# Reading a nanobody interface on a KOW domain protein

The target is a KOW domain-containing protein from Calditrichota, possibly one domain of a longer chain.

Target sequence: MNWFALYTRPRHEKKVYDQLVQKKVETFLPLIERVHQWKDRKKRVSTPLFTSYVFIKIELKDRYYSLQTHGVVRLVSFGGKPATIPDWQIEQLKQVIEHPETVKLEHYLREGDWVQVIDGPFRNIKGRLKELRGETRVVINIDGIYQSASFVIDKSLVEKTDAVENNSR

The site includes a helix carrying K94 and E98, a loop running through D119 to R123, and a surface around Y17 and L31. The binder is a 119-residue nanobody, numbered sequentially rather than by an antibody scheme.

Starting nanobody: QVQLVESGGGLVQAGGTLKLSCAASGSISSFYSMAWYRQAPGKQRELVASINRNGNTYYADSVKGRFTISKDNAENTLYLRMNSLKPEDTAVYYCKASRWRGPYLERYWGQGTQVTVSS

A model of the two together, with the target as the first chain:
């Protein structure tokens, strides 16, 4: 079984998630929780980090069971071949969204030093270092959708490391 | 709704040992992760140790080798055994748990227990 991405109709991510779970498909929808300050109260809002994407873990031969779900447009593919997502990328993403305060959507990053976080809530995450205007971020790529998430990190909490091997596109 | 209640804090001499407990009002086997945080006066709350559903653990460098996180699913309790305590470990210690409810990650915090380490 491998992780794949489904592309959904706009604003159908949660509906697709619910249907897939009812169908007993292992499903992950990364939501980012933000607290918005109003005049006299706070409002918690959770929205998809990757708009129109829902992740599923399936055997590829069984994909049509998921594709028949209302609101699903397609299984994400590159070069006509369904794109797999390494399990460790999904697990890193779960850790990242546990601490959503500085998380941003990014383009897939192929450049920059590979680093590992050595302390704090993001410890053991491997990604690429991105520095801009005095801010240091770690970028975690998600292969199957060619997008990434990033979070702020103190430079002292990262070490240079070897590249993590990807076994899918 | 889950409630987390910490206990086992207190005053101890440097070099001493304490065992903190965090009792949950429901099954802890449903949590994605559980953790201990601490906050010293005037400082930001910091992660001390965590344990995920698979039993994988993390420790902050400042406590590695001295502290042990564990859980007992039958008793629905998270533990922190603290050995070789230092005055720098003085803080309020908080239990945190998180779990998935549908696509939402829910987070729960305890009220905290004070640990004071005298020189």

Every structure and outcome here is computed, and none is measured. Each candidate is compared with the parent sequence, the best design so far, and substitutions always refer to the nanobody.

## Around the target's E98 and D119

Problem: What does K96->D do in CDR3?

Solution: The candidate ranks far lower, with no reliable pose. K96 only grazes the target's E98 and H99, but an aspartate there probably repels E98.

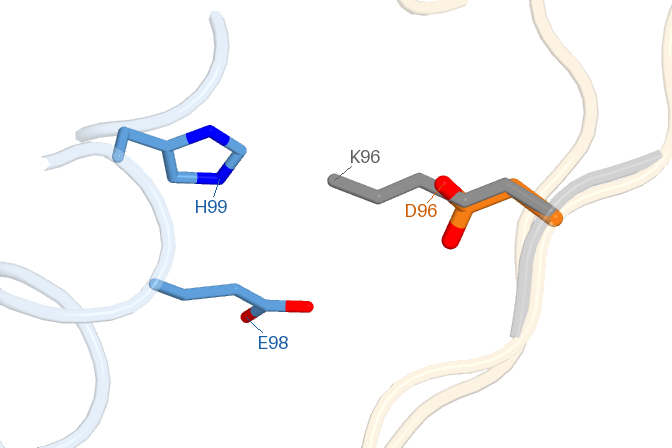
K96->D laid onto the parent's pose near E98 and H99, with the old side chain gray, the new orange and the target blue. The close-ups each come from a single predicted structure, whose polar contacts are dashed; the text counts only contacts that most of the models share.

Problem: How do S50->L and Y58->G in CDR2 fare alongside K96->R?

Solution: Predicted binding is improved, and all three enter the parent sequence. R96 forms a salt bridge with the target's E98, and L50 brushes E98 and H99. G58 gives up tyrosine's hydrogen bonds to D119 and G120, while the binder's Y59 backbone and K64 now reach D119. Removing the ring may let the surfaces settle closer, though no substitution can be credited alone.

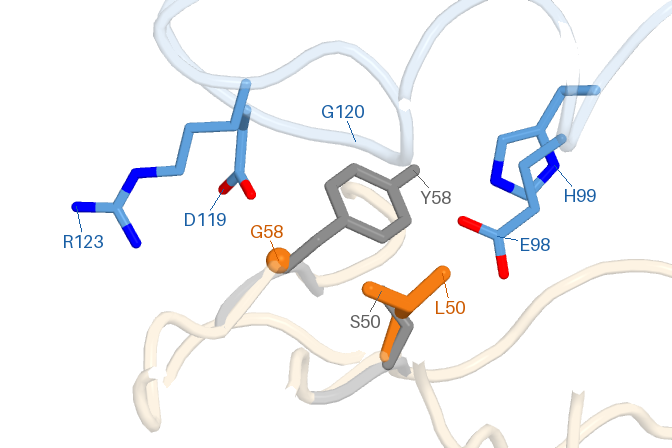
Y58->G and S50->L near E98, H99, D119, G120 and R123, with the old binder laid onto the new pose.

## The CDR3 loop and CDR2 position 58

Problem: What follows from G102->V in CDR3?

Solution: The predicted effect is strongly negative, and the pose becomes uncertain. G102 hydrogen-bonds to the target's Y17 through its backbone. A branched side chain may not fit there, or may disfavor the loop's shape.

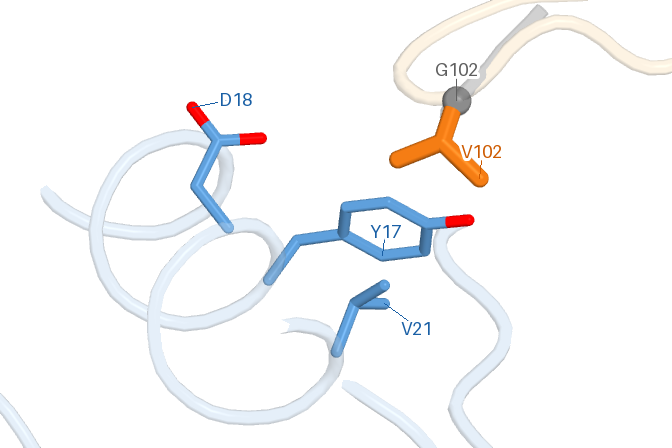
G102->V laid onto the parent's pose beside Y17, D18 and V21.

Problem: How does G58->Q compare?

Solution: It underperforms badly in silico. Glutamine rests against the target's R123, which glycine only skims, but the binder's K64 loses its salt bridge with D119. The added bulk seems to cost a neighbor its contact.

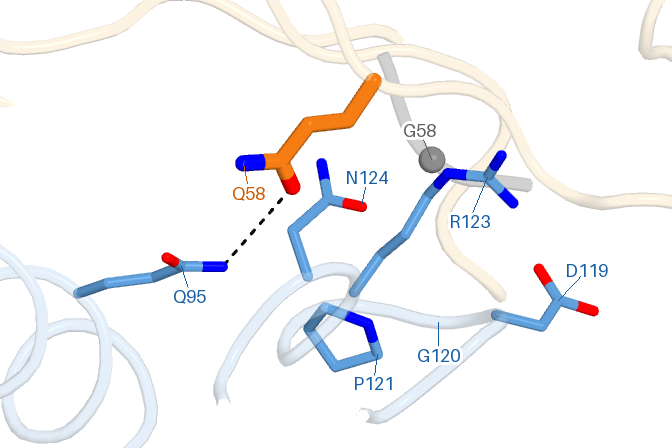
G58->Q among Q95, D119, G120, P121, R123 and N124.

Problem: What about G102->P?

Solution: Predicted affinity is much lower, with no dependable pose. Proline restricts the backbone and has no amide hydrogen, either of which could disturb glycine's bond to the target's Y17.

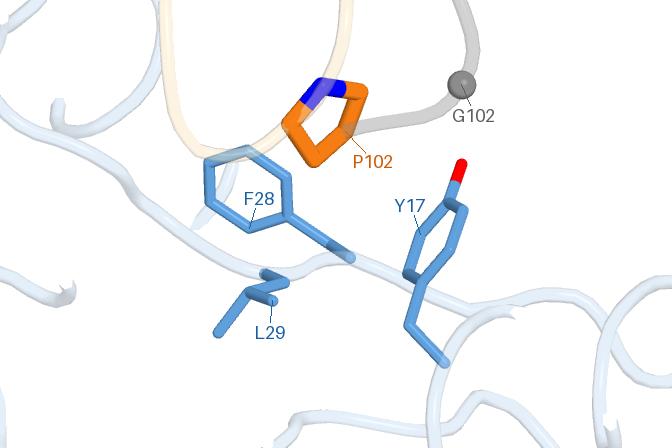
G102->P laid onto the parent's pose near Y17, F28 and L29.

Problem: What happens with L105->V in CDR3?

Solution: This candidate ranks far lower and cannot be placed with confidence. L105 lies against the target's E98. The shorter valine may fail to reach it, although that contact alone hardly explains so large a drop.

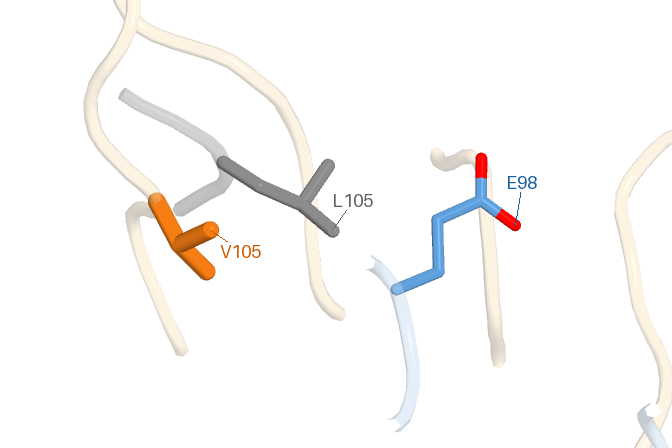
L105->V beside E98.

## CDR1, CDR2 and their neighbors

Problem: How does T57->W affect CDR2?

Solution: It outperforms the parent in silico and is carried forward. T57's backbone bond to the target's R123 gives way to tryptophan packing, a natural match between a broad ring and arginine's flat, charged end. Next door, the binder's N56 gains hydrogen bonds to R123 and N124, which probably contribute too.

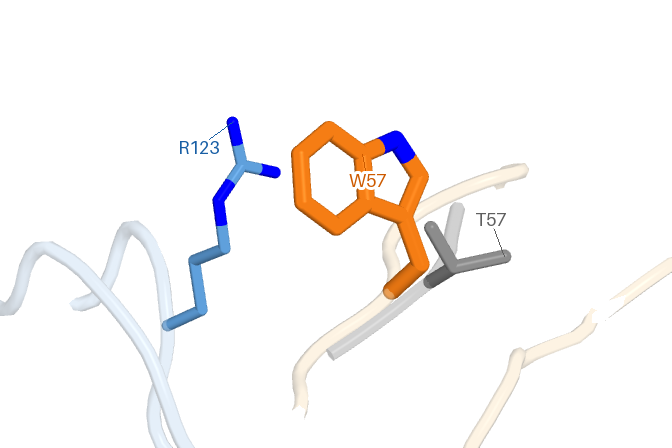
T57->W beside R123.

Problem: What comes of combining Y32->W in CDR1, G58->A and W100->M in CDR3?

Solution: Predicted binding is sharply reduced. W32 keeps tyrosine's contact with the target's E98 but drops K94 and Q95. M100 holds nothing steadily, whereas tryptophan covers F28, K94 and I97. A58 settles against G120, and the binder's N56 lets go of R123. Lost aromatic packing is a plausible cause, but the substitutions cannot be separated.

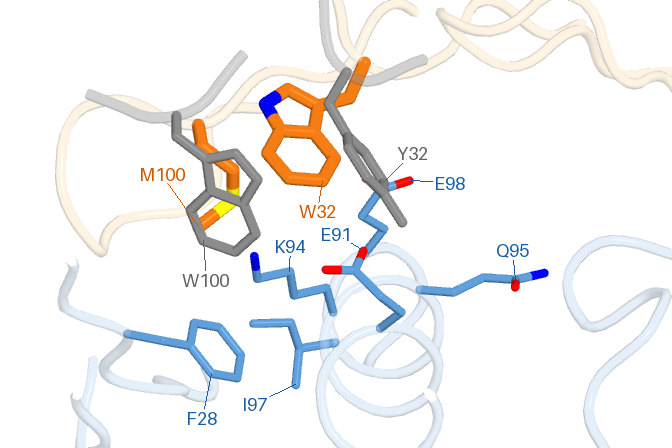
Y32->W and W100->M near F28, E91, K94, Q95, I97 and E98.

Problem: What is the effect of N56->D in CDR2?

Solution: The predicted effect is negative. Asparagine bonds to the target's R123 and N124, while aspartate merely grazes N124. A negative charge looks attractive near arginine, but aspartate's side chain cannot donate a hydrogen bond, which this spot may require.

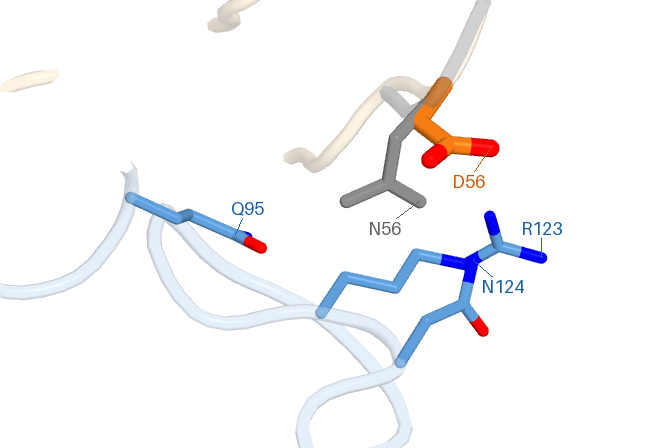
N56->D near Q95, R123 and N124.

Problem: How do Y32->K, Y59->F in CDR2 and P103->S in CDR3 perform together?

Solution: They rank far lower, and no trustworthy pose emerges. In the parent, Y32 leans on the target's K94 and E98, Y59's backbone binds D119 and G120, and P103 nestles against Y17, L29 and L31. Lysine near K94 or a polar serine on that hydrophobic surface could each be responsible.

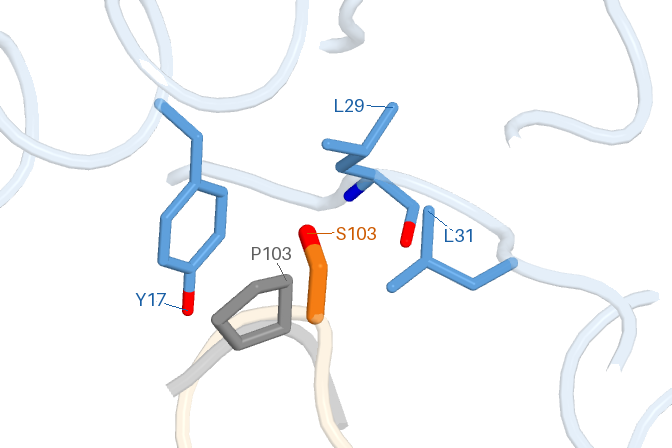
P103->S laid onto the parent's pose against Y17, L29 and L31.

Problem: What do Y32->N and S33->H in CDR1 do with G58->W?

Solution: Predicted affinity falls steeply. N32 has no stable contact, although H33 preserves serine's bond to the target's E98. W58 gains contacts with D119, G120 and P121, but the binder's N56 loses its hydrogen bonds and its D61 sits near the like-charged D119. The new contacts apparently fail to offset the combined losses.

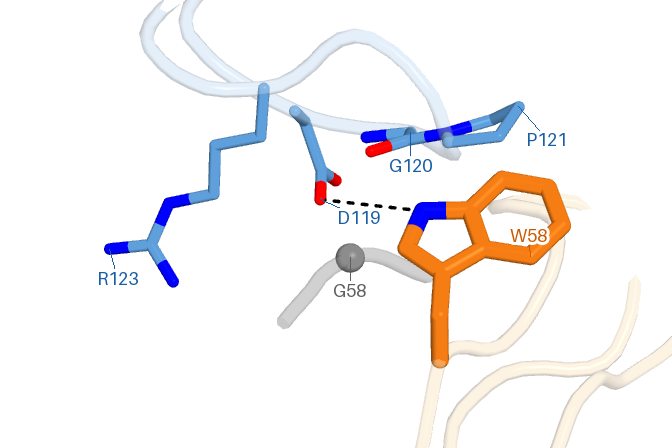
G58->W among D119, G120, P121 and R123.

Problem: Where do N54->H, N56->Q and W57->Y, all in CDR2, leave the design?

Solution: It ranks lower. Position 54 skims the target's E91 either way. Q56 loses asparagine's bonds to R123 and N124, and Y57 trades packing on R123 for a backbone bond. Either of those last two changes could account for the decline.

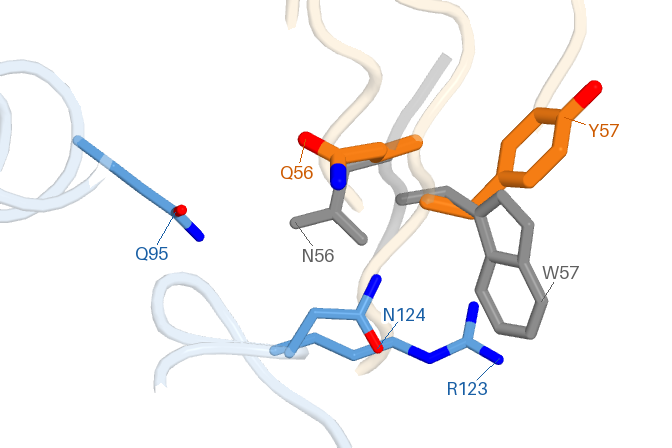
N56->Q and W57->Y near Q95, R123 and N124.

Problem: How does G58->N fare?

Solution: The predicted effect is heavily negative. Asparagine presses on the target's G120 and R123, but the binder's N56 and W57 each lose a contact with R123, and Y59 loses its bond to D119. As with glutamine, filling this space appears to displace useful neighbors.

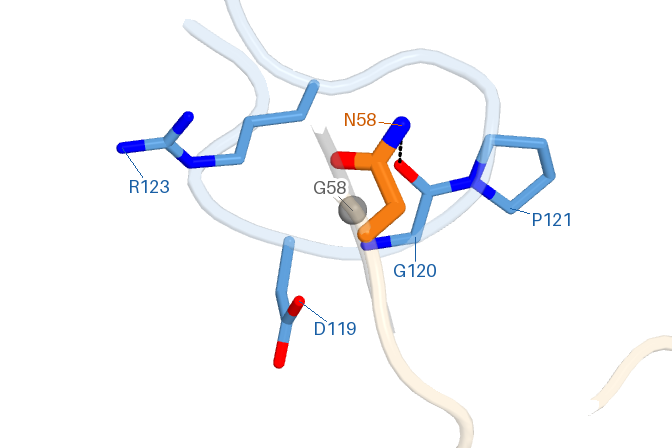
G58->N among D119, G120, P121 and R123.

## The base of CDR3

Problem: What does R107->P change?

Solution: The candidate underperforms in silico. R107 forms a salt bridge with the target's E33 and a hydrogen bond to the backbone of E98. Proline has neither the charge nor the reach, and makes no lasting contact.

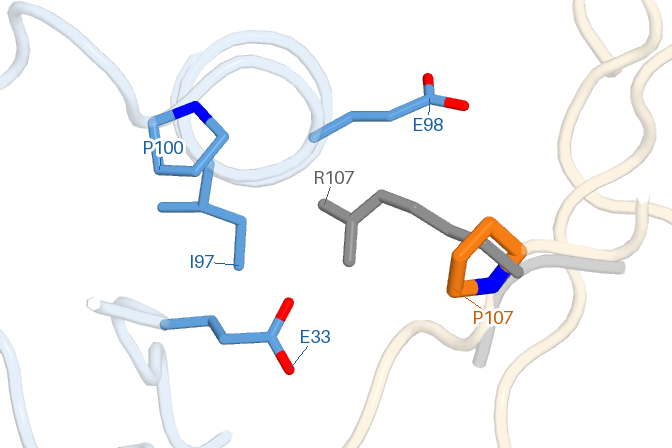
R107->P near E33, I97, E98 and P100.

## Facing the target's D119 to N124

Problem: What happens with L50->I?

Solution: Predicted binding is essentially unchanged, and leucine stays. L50 by now rests on the target's P121, while isoleucine lightly touches P121 and nearby residues. The binder's N56 loses a bond to R123 with little apparent cost. Either aliphatic shape seems acceptable at 50.

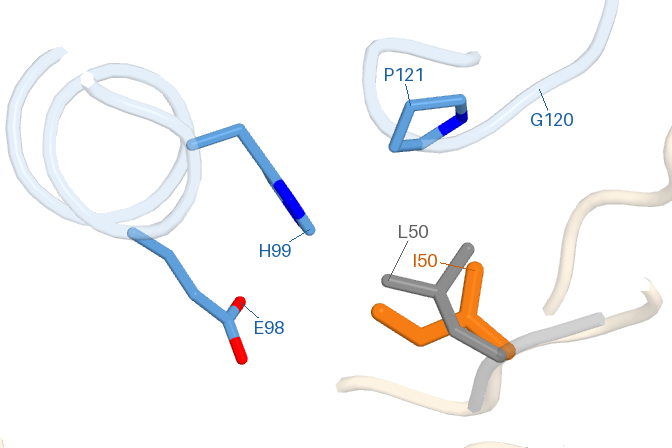
L50->I near E98, H99, G120 and P121.

Problem: How does N56->R compare?

Solution: Predicted affinity is lower. Arginine only brushes the target's Q95 and N124, forfeiting asparagine's hydrogen bonds. Since aspartate and glutamine lose them too, the likely requirement is an amide of just this length.

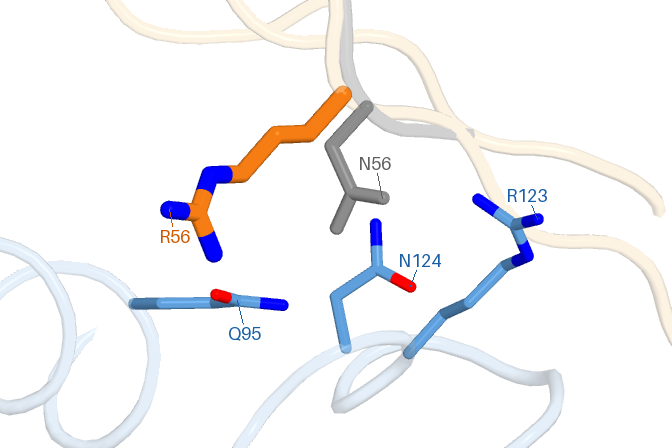
N56->R near Q95, R123 and N124.

Problem: What follows from Y59->L?

Solution: This candidate ranks lower. The backbone bonds to the target's D119 and G120 survive, but the binder's K64 loses D119 and N56 loses a bond to R123. The ring may help by holding its surroundings in position.

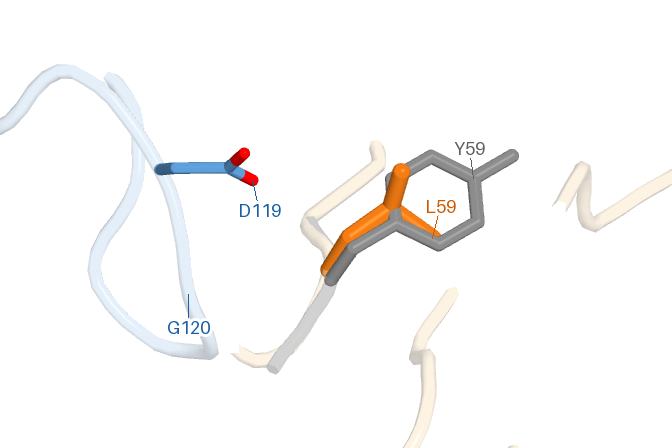
Y59->L beside D119 and G120.

## CDR2 and the CDR3 tip

Problem: How do L50->F, G102->E and Y104->F work out?

Solution: Predicted binding is greatly reduced, with no convincing pose. F50 adds bulk where leucine meets the target's P121. In the parent, Y104 lies against K14, L31 and S46 and hydrogen-bonds to K14, and phenylalanine lacks its hydroxyl. Replacing G102 could suffice, given the valine and proline results, so the other substitutions cannot be judged.

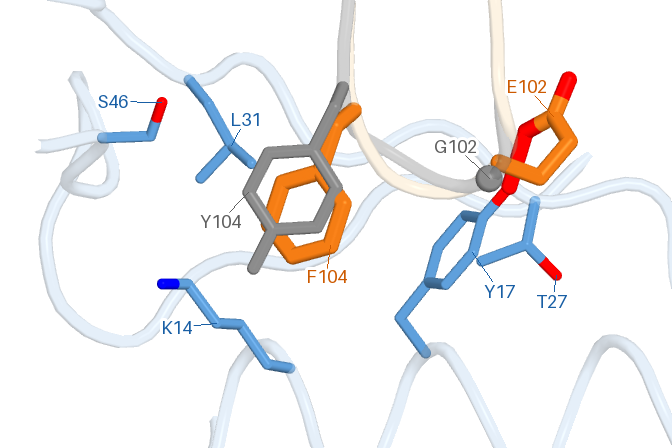
Y104->F and G102->E near K14, Y17, T27, L31 and S46.

## What the target asks of a binder

The best design carries S50->L, T57->W, Y58->G and K96->R. It ranks far higher than the start, with a confidently predicted interface.

Final nanobody: QVQLVESGGGLVQAGGTLKLSCAASGSISSFYSMAWYRQAPGKQRELVALINRNGNWGYADSVKGRFTISKDNAENTLYLRMNSLKPEDTAVYYCRASRWRGPYLERYWGQGTQVTVSS

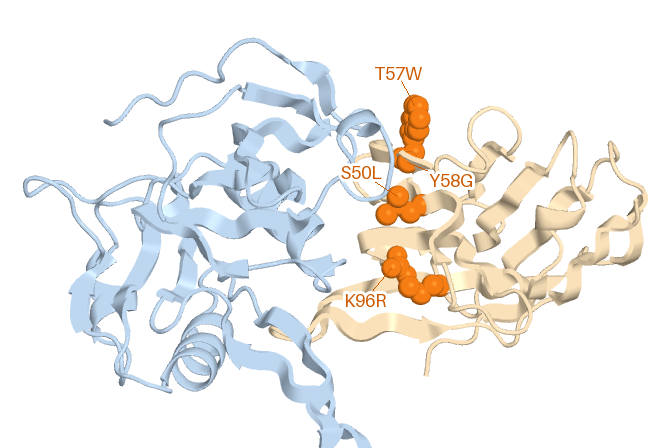
The final complex, with the target pale blue, the binder pale orange and side chains that differ from the start as orange spheres.

Around the target's E98 and E33, the predictions favor positive charge from the binder's R96 and R107, with leucine at 105. The binder's S33 and S98 add hydrogen bonds to E98. The aromatic Y32 and W100 cover the target's helix, and P103 and Y104 cover the surface around L31, though these four were only changed in combinations. Position 102 favors glycine.

Along the target's D119 to N124, the favored binder has leucine or isoleucine at 50, asparagine at 56, tryptophan at 57, glycine at 58 and tyrosine at 59, with framework K64 pairing with D119.

The predictions argue against an acid at 96, a side chain at 58 or 102, valine at 105, proline at 107 and charged replacements at 56. They also suggest judging a substitution by its neighbors, since a new contact can cost the ones beside it.